# Shaping an antibody Fv against an Orn/Lys/Arg decarboxylase

The target is the Orn/Lys/Arg decarboxylase major region from Methylocaldum marinum, possibly a single domain of it.

Target sequence: MEDRKRTTEARILSHFPEVRTKVLASPEFAAWLSSLTALDVDGETLYLRGGDMLRDKDQVIFEWARQHGLLTDAAISRAMKAEDE

Starting Fv, numbered sequentially along each chain: VH: QVQLVQSGAEVKKPGSSVKVSCKASGGTILFYVISWVRQAPGQGLEWMGGIIDILETANYAQKFQGRVTITADESTSTAYMELSSLRSEDTAVYYCARSNLRVLGGPQVHPSALAIWGQGTTVTVSS VL: QSALTQPASVSASPGQSITISCTGTSSDIGRYNTVSWYQQHPGKAPKLLIFDVSKRPSGVSHRFSGSKSGNTASLTISGLQAEDEADYYCSSNDSSGGLVFGTGTKVTVL

Computed backbone of the complex, before any changes:
Amino acid sequence: MEDRKRTTEARILSHFPEVRTKVLASPEFAAWLSSLTALDVDGETLYLRGGDMLRDKDQVIFEWARQHGLLTDAAISRAMKAEDE
Amino acid sequence: QVQLVQSGAEVKKPGSSVKVSCKASGGTILFYVISWVRQAPGQGLEWMGGIIDILETANYAQKFQGRVTITADESTSTAYMELSSLRSEDTAVYYCARSNLRVLGGPQVHPSALAIWGQGTTVTVSS
Amino acid sequence: QSALTQPASVSASPGQSITISCTGTSSDIGRYNTVSWYQQHPGKAPKLLIFDVSKRPSGVSHRFSGSKSGNTASLTISGLQAEDEADYYCSSNDSSGGLVFGTGTKVTVL
Repeated sequence: MEDRKRTTEARILSHFPEVRTKVLASPEFAAWLSSLTALDVDGETLYLRGGDMLRDKDQVIFEWARQHGLLTDAAISRAMKAEDE
Repeated sequence: QVQLVQSGAEVKKPGSSVKVSCKASGGTILFYVISWVRQAPGQGLEWMGGIIDILETANYAQKFQGRVTITADESTSTAYMELSSLRSEDTAVYYCARSNLRVLGGPQVHPSALAIWGQGTTVTVSS
Repeated sequence: QSALTQPASVSASPGQSITISCTGTSSDIGRYNTVSWYQQHPGKAPKLLIFDVSKRPSGVSHRFSGSKSGNTASLTISGLQAEDEADYYCSSNDSSGGLVFGTGTKVTVL
């Protein structure tokens, strides 16, 4: 099996471990996840409401954190610059 | 259509451990609860615990706390259940099942009804 | 955490209706409106019949219906058919953050 490379979101989030902790502990995040799904008894109905871009764990955490002010554009820009070193 | 495919039957000695896999094909585990339910011969269903992959959270029934570990590998859409310190009364069929997650008025996240089930894995514990 | 209590067995003739009870506590059935029912034929995995007390998944016959009052839920099977001969389990969320199952009921079609 090939190793998977880290996504851009995973690399950015690695600079902000407290953000990941805040998101995963948030009752609002859990409620939002619950609202994305419905009982899928046929296995064929997709109930995701966040669109195709919400496909992996780090993307979901990153997007929620950005939308809720836990990651600013300035912080993201600094992390991306540090990754380019 | 989503299918949950479990690893094959196991024969184990008392005191050892078993690890059962549950692979989702045609779907994802990311946004769902993967529960483990066992059934001893001639007995009823017993919920052991579950994992919510995206929340990195596992919850265990009190009876199994300390002996069961439930994990997930997002890259392969596979959940695992490991039961340690096996005894003869752990002889059972072990099922995985997928459900939505629910918030039921408190901060804790719950599994909803178990809509999709694996085929079951027979674990026999004998001397 | 104790299992939900169900009768050990119920039997009836084809075409009749039966009701299976499922009794819990104020910490499970009495607290949450999340009762589910499962049908299990010998050697098979359980199949979801009813969720959220009274809702049927797509493809489940209208002959199956569910209800709840206080700490007791009920599954009714109307127009009993030979293929309904199986084991039936109720389940509810509980205060520990998981699920609790009933003791199971064997339905025999006479």

None of these antibodies has been made or assayed, so every structure and outcome is a computed prediction.

## CDR-H2 and the surrounding rim

Problem: What does VH I54Y + VL F51V do to the starting template?

Solution: It underperforms in silico, and no reliable pose emerges. In the template, VH Ile54 nestles against target Phe29, Leu33, Lys57 and Val60, while VL framework Phe51 touches target Leu39. Tyrosine may crowd the first site or valine underfill the second.

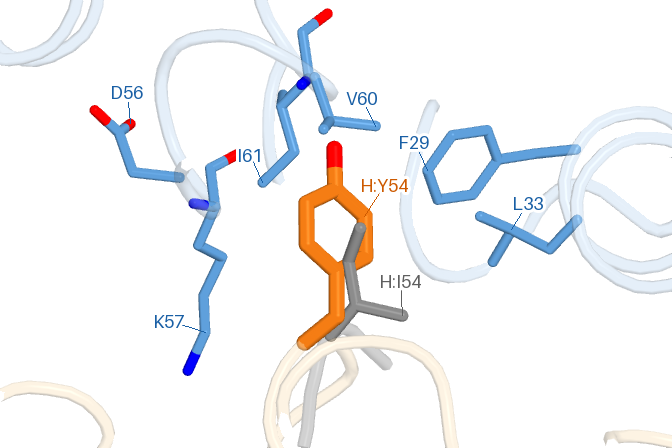
VH I54Y, overlaid on the earlier pose near target Phe29, Leu33, Lys57 and Val60, with the old side chain gray, the new orange and the target blue. Here and below, any dashes link polar atoms that lie close in one sampled model; the discussion ignores those that don't recur across predictions.

Problem: How does VH I54K + N100F fare?

Solution: This variant underperforms in silico and lacks a dependable pose. Lysine would bring positive charge to a greasy patch beside target Lys57. Phenylalanine cannot make the side-chain hydrogen bond from VH Asn100 to the target Ala38 backbone. Either could be responsible.

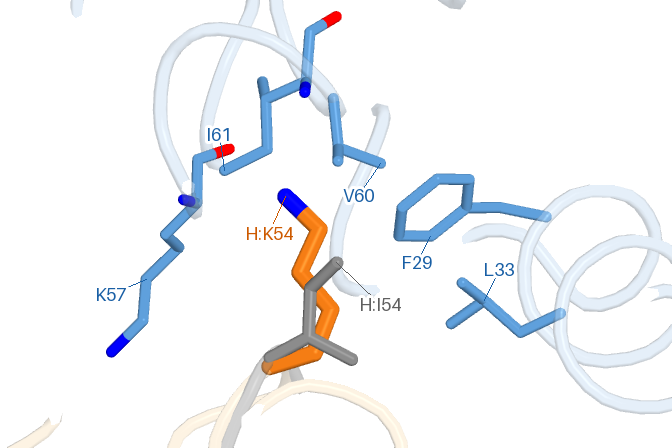
VH I54K, overlaid on the earlier pose near target Phe29, Leu33 and Lys57.

Problem: What follows from VH E56D + VL P57L?

Solution: The variant performs about the same in silico, so the template stays. VH Glu56 forms salt bridges with target Arg20 and Lys57, whereas the shorter aspartate reaches only Lys57. VL Leu57 grazes target Asp40 where proline rested on Val41. A new contact between VH Tyr32 and target Thr37 may help offset the losses.

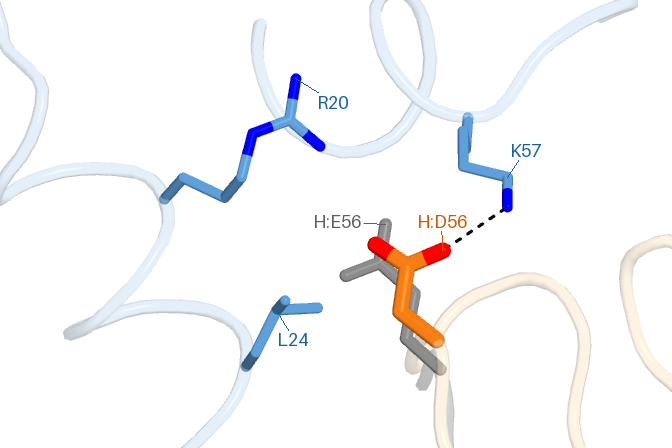
VH E56D beside target Arg20, Leu24 and Lys57.

Problem: What about VH I54M alone?

Solution: It outperforms the template in silico and replaces it. Methionine keeps all four of isoleucine's partners and adds target Ile61, probably because its flexible, unbranched chain reaches farther. The gain comes despite lost contacts with target Leu39, Val41 and Gly43.

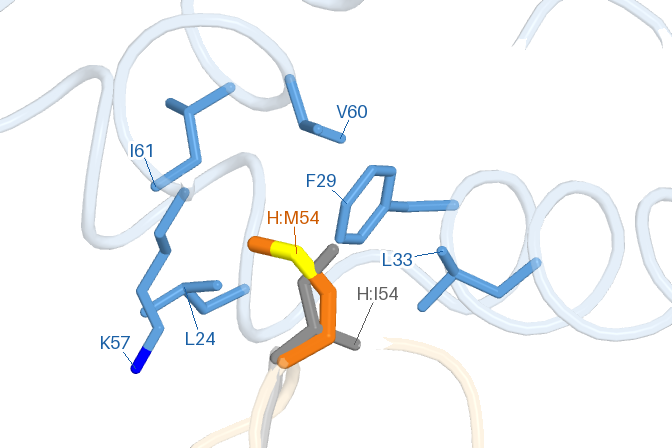
VH I54M among target Phe29, Leu33, Lys57, Val60 and Ile61.

## The three heavy-chain loops

Problem: How does VH Y32F + N100Q compare?

Solution: The pair outperforms in silico, and both mutations carry forward. In the outgoing template, VH Tyr32 touches target Thr37 and Leu46, and VH Asn100 hydrogen-bonds to the Thr37 backbone. Phe32 has no stable partner, and Gln100 only brushes Thr37 and Ala38. These thinner contacts do not explain the gain.

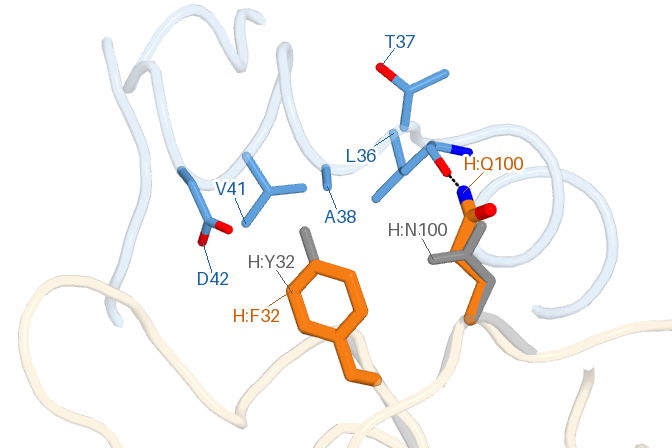
VH N100Q and Y32F near target Leu36, Thr37 and Ala38, with the old binder overlaid on the new pose.

Problem: What happens with VH L30Y + M54I?

Solution: In silico, it underperforms by a wide margin. VH Tyr30 keeps leucine's contacts with target Arg55, Asp56 and Lys57 and adds hydrogen bonds to the backbone of the first two. VH Ile54, however, loses target Phe29 and Ile61. Undoing the methionine plausibly costs something, though tyrosine may share the blame.

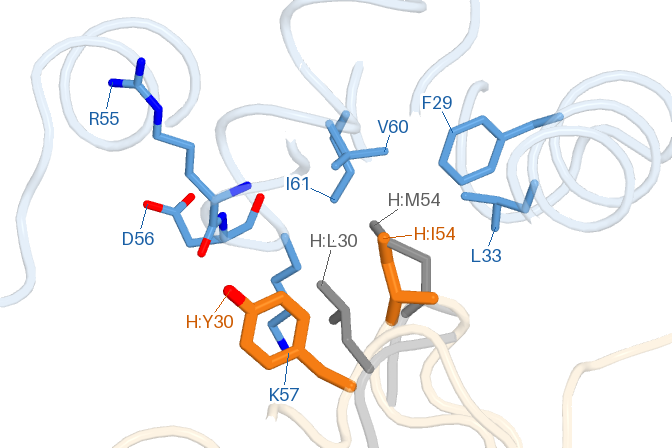
VH M54I and L30Y near target Phe29, Arg55, Asp56, Lys57 and Ile61.

Problem: Where does VH R98Y + R102V land?

Solution: It underperforms in silico. VH Arg98 has no lasting target contact in this template, while Tyr98 reaches target Leu46. Either residue at VH 102 merely skims target Ser34. VH Leu30 loses target Lys57, but with other contacts gained, the cause remains unclear.

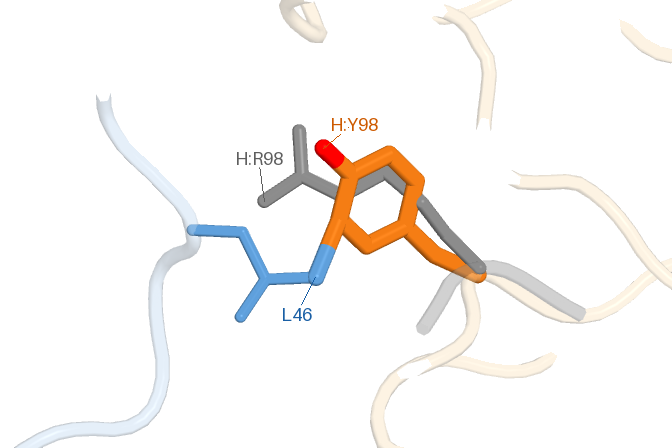
VH R98Y beside target Leu46, with the old binder overlaid on the new pose.

Problem: What is the effect of VH M54F?

Solution: Phenylalanine underperforms badly in silico. It retains methionine's partners and adds target Leu24 and a backbone hydrogen bond to target Lys57, but neighbouring VH Asp53 loses its salt bridge to that lysine. The rigid ring seems to gain contact at the expense of the loop's fit.

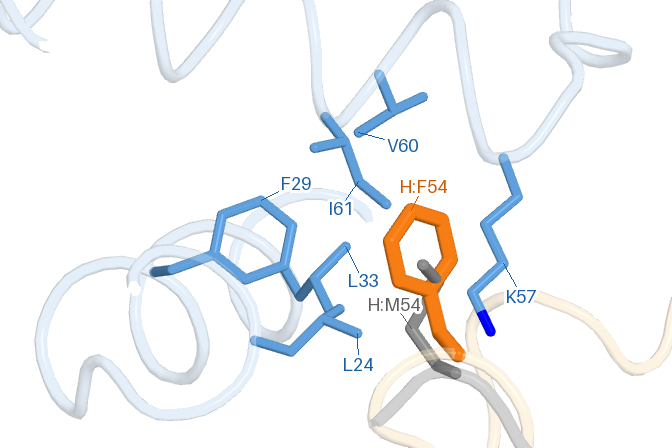
VH M54F among target Leu24, Phe29, Leu33, Lys57 and Ile61.

Problem: How does VH L30I + L101R perform?

Solution: The variant underperforms severely in silico, with no trustworthy pose. In the template, VH Leu30 lies along target Arg55 to Lys57, and VH Leu101 covers target Leu33 and Ser34. Placing a charge against Leu33 looks the likelier problem, although isoleucine's different branching could contribute.

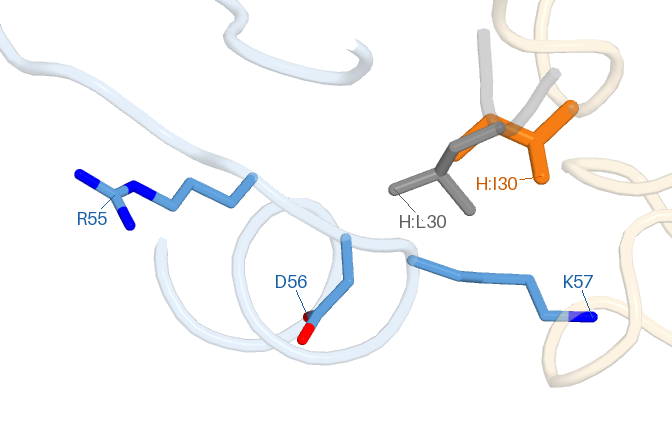
VH L30I beside target Arg55, Asp56 and Lys57.

## CDR-H3 and nearby positions

Problem: What comes of VH Q108L + A115D?

Solution: This variant outperforms in silico and becomes the template. Neither position holds a steady target contact before or after. The pose shifts, bringing VH Thr28 against target Glu44 and VH framework Glu74 against target Asp56. The benefit may be indirect, through the shape of CDR-H3, and cannot be assigned to either mutation.

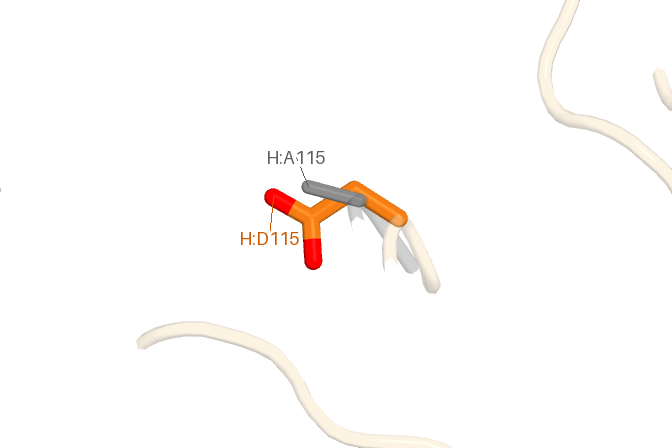
VH A115D, with no target residue close enough to draw.

Problem: How does the new template respond to VH L101F + VL P57A?

Solution: The variant underperforms sharply in silico. VH Leu101 touches target Ala30, Leu33 and Ser34, but phenylalanine misses Ala30. VL position 57 stays out of steady contact. As the pose moves, VH Phe31 and Phe32 lose target Val41, and VH Gln100 loses its hydrogen bond to the target Leu36 backbone.

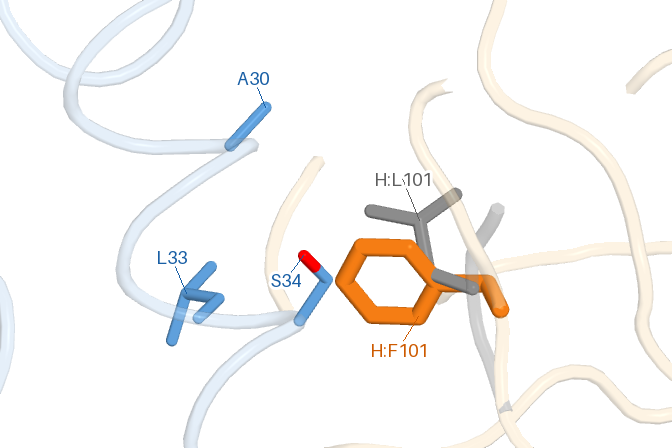
VH L101F beside target Ala30, Leu33 and Ser34.

Problem: And VH L101F by itself?

Solution: It underperforms in silico, though less severely. Target Ala30 is lost again, and VH Phe31 leaves target Leu36 and Val41, suggesting that the larger ring disturbs packing beyond its own site. The milder drop implies that VL P57A adds to the previous cost.

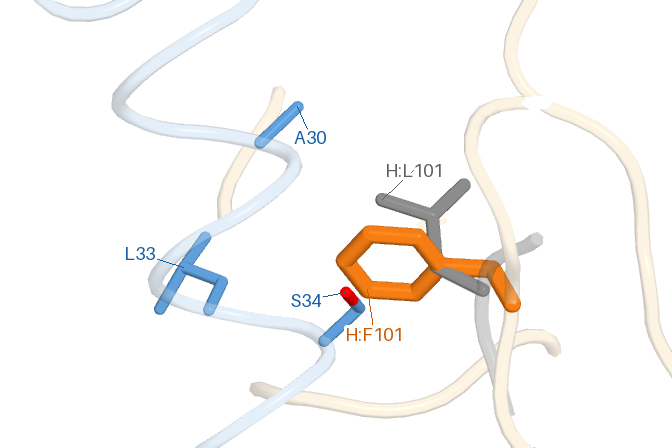
VH L101F, as a single mutation, beside target Ala30, Leu33 and Ser34.

Problem: What does VH A58T change?

Solution: It is on a par with the template in silico and is not kept. Neither side chain at this CDR-H2 position engages the target steadily. Peripheral contacts reshuffle, with VH Thr28 trading target Glu44 for a backbone hydrogen bond with Asp42.

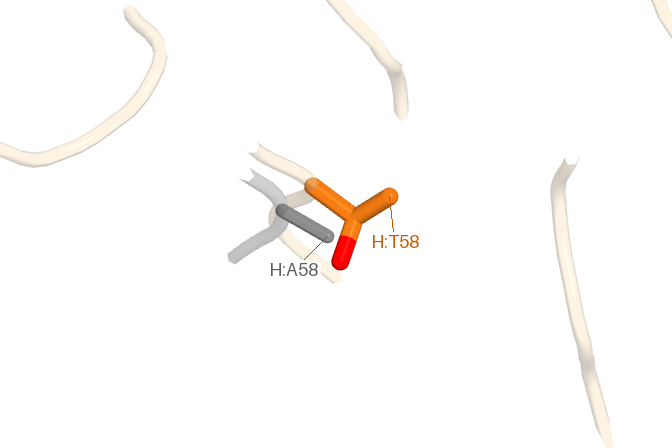
VH A58T, with no target residue close enough to draw.

Problem: What is the result of VH V103D?

Solution: Aspartate underperforms in silico. VH Val103 rests on target Ala30, whereas Asp103 only grazes target Ala31 and Ser34. This small nonpolar surface probably offers a carboxylate nothing to repay the water it displaces.

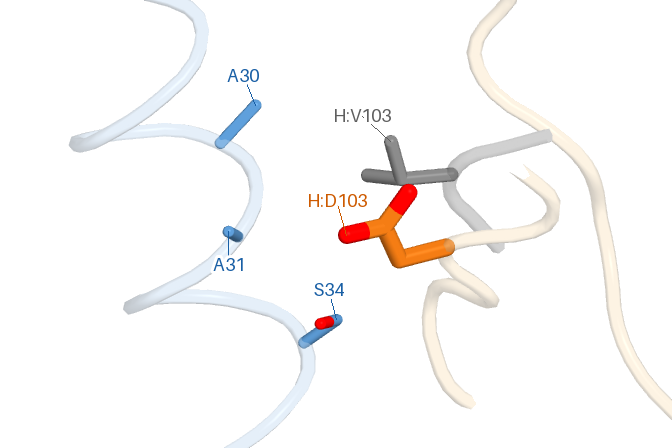
VH V103D near target Ala30, Ala31 and Ser34.

## The charged and nonpolar patches

Problem: How does VH D53W + E56N behave?

Solution: It underperforms heavily in silico and yields no credible pose. In the template, both VH acids pair with target Lys57, and Glu56 also pairs with target Arg20. Removing both charges is a likely cause, though tryptophan's bulk may matter too.

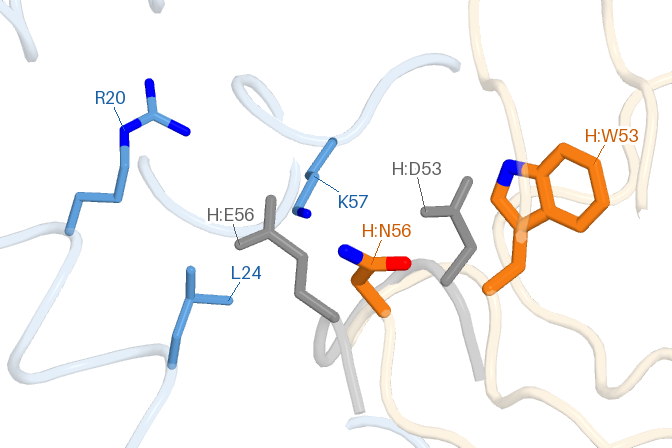
VH E56N and D53W near target Arg20, Leu24 and Lys57.

Problem: What does combining VH L101F + V103D give?

Solution: Together they underperform greatly in silico, more than either alone. VH Asp103 again gives up target Ala30. VH Phe101 keeps all of leucine's partners this time, so a missing Ala30 contact cannot be the ring's whole story. The pose shifts, and VH Phe31 loses target Val41 and Leu46.

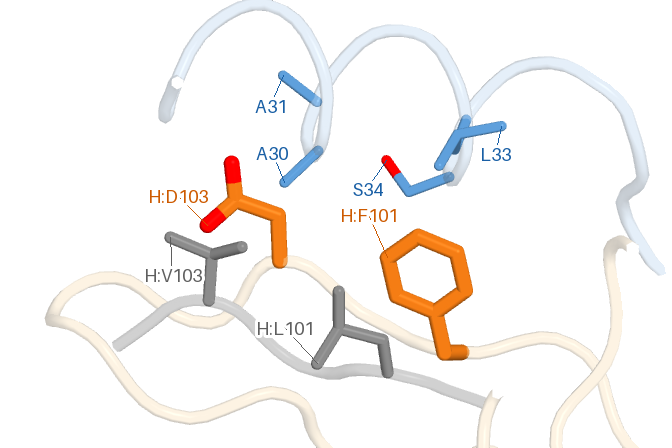
VH L101F and V103D near target Ala30, Ala31, Leu33 and Ser34.

## What this target asks of a binder

The best design carries VH Y32F + I54M + N100Q + Q108L + A115D. It far outperforms the start in silico, with a moderately confident predicted interface.

Final sequence: VH: QVQLVQSGAEVKKPGSSVKVSCKASGGTILFFVISWVRQAPGQGLEWMGGIIDMLETANYAQKFQGRVTITADESTSTAYMELSSLRSEDTAVYYCARSQLRVLGGPLVHPSALDIWGQGTTVTVSS VL: QSALTQPASVSASPGQSITISCTGTSSDIGRYNTVSWYQQHPGKAPKLLIFDVSKRPSGVSHRFSGSKSGNTASLTISGLQAEDEADYYCSSNDSSGGLVFGTGTKVTVL

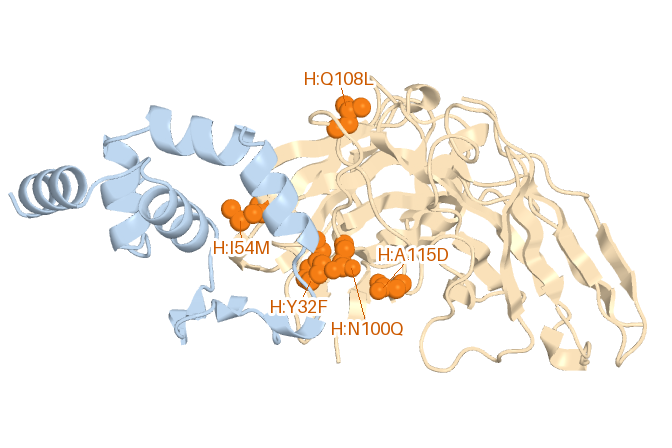
The final complex, with the target pale blue, the binder pale orange and the mutated side chains as orange spheres.

The predictions favor nonpolar cover around target Leu33, supplied by VH Phe31, Ile52, Met54, Leu55 and Leu101. VH 54 does best with flexible methionine, which reaches target Ile61. VH 101 prefers leucine to phenylalanine, and VH 103 prefers valine to aspartate against target Ala30.

Beside that patch, they favor acids at VH 53 and 56 facing target Lys57 and Arg20, with VH Leu30 along target Asp56 and Lys57. The VH pairs Phe32 with Gln100 and Leu108 with Asp115 are worth keeping, although their individual roles are unresolved.

The models argue against aromatic rings at VH 54 and 101, charges on the nonpolar surface, and removing both CDR-H2 acids. Extra contacts deserve caution when they come at the cost of a neighbour's salt bridge or packing.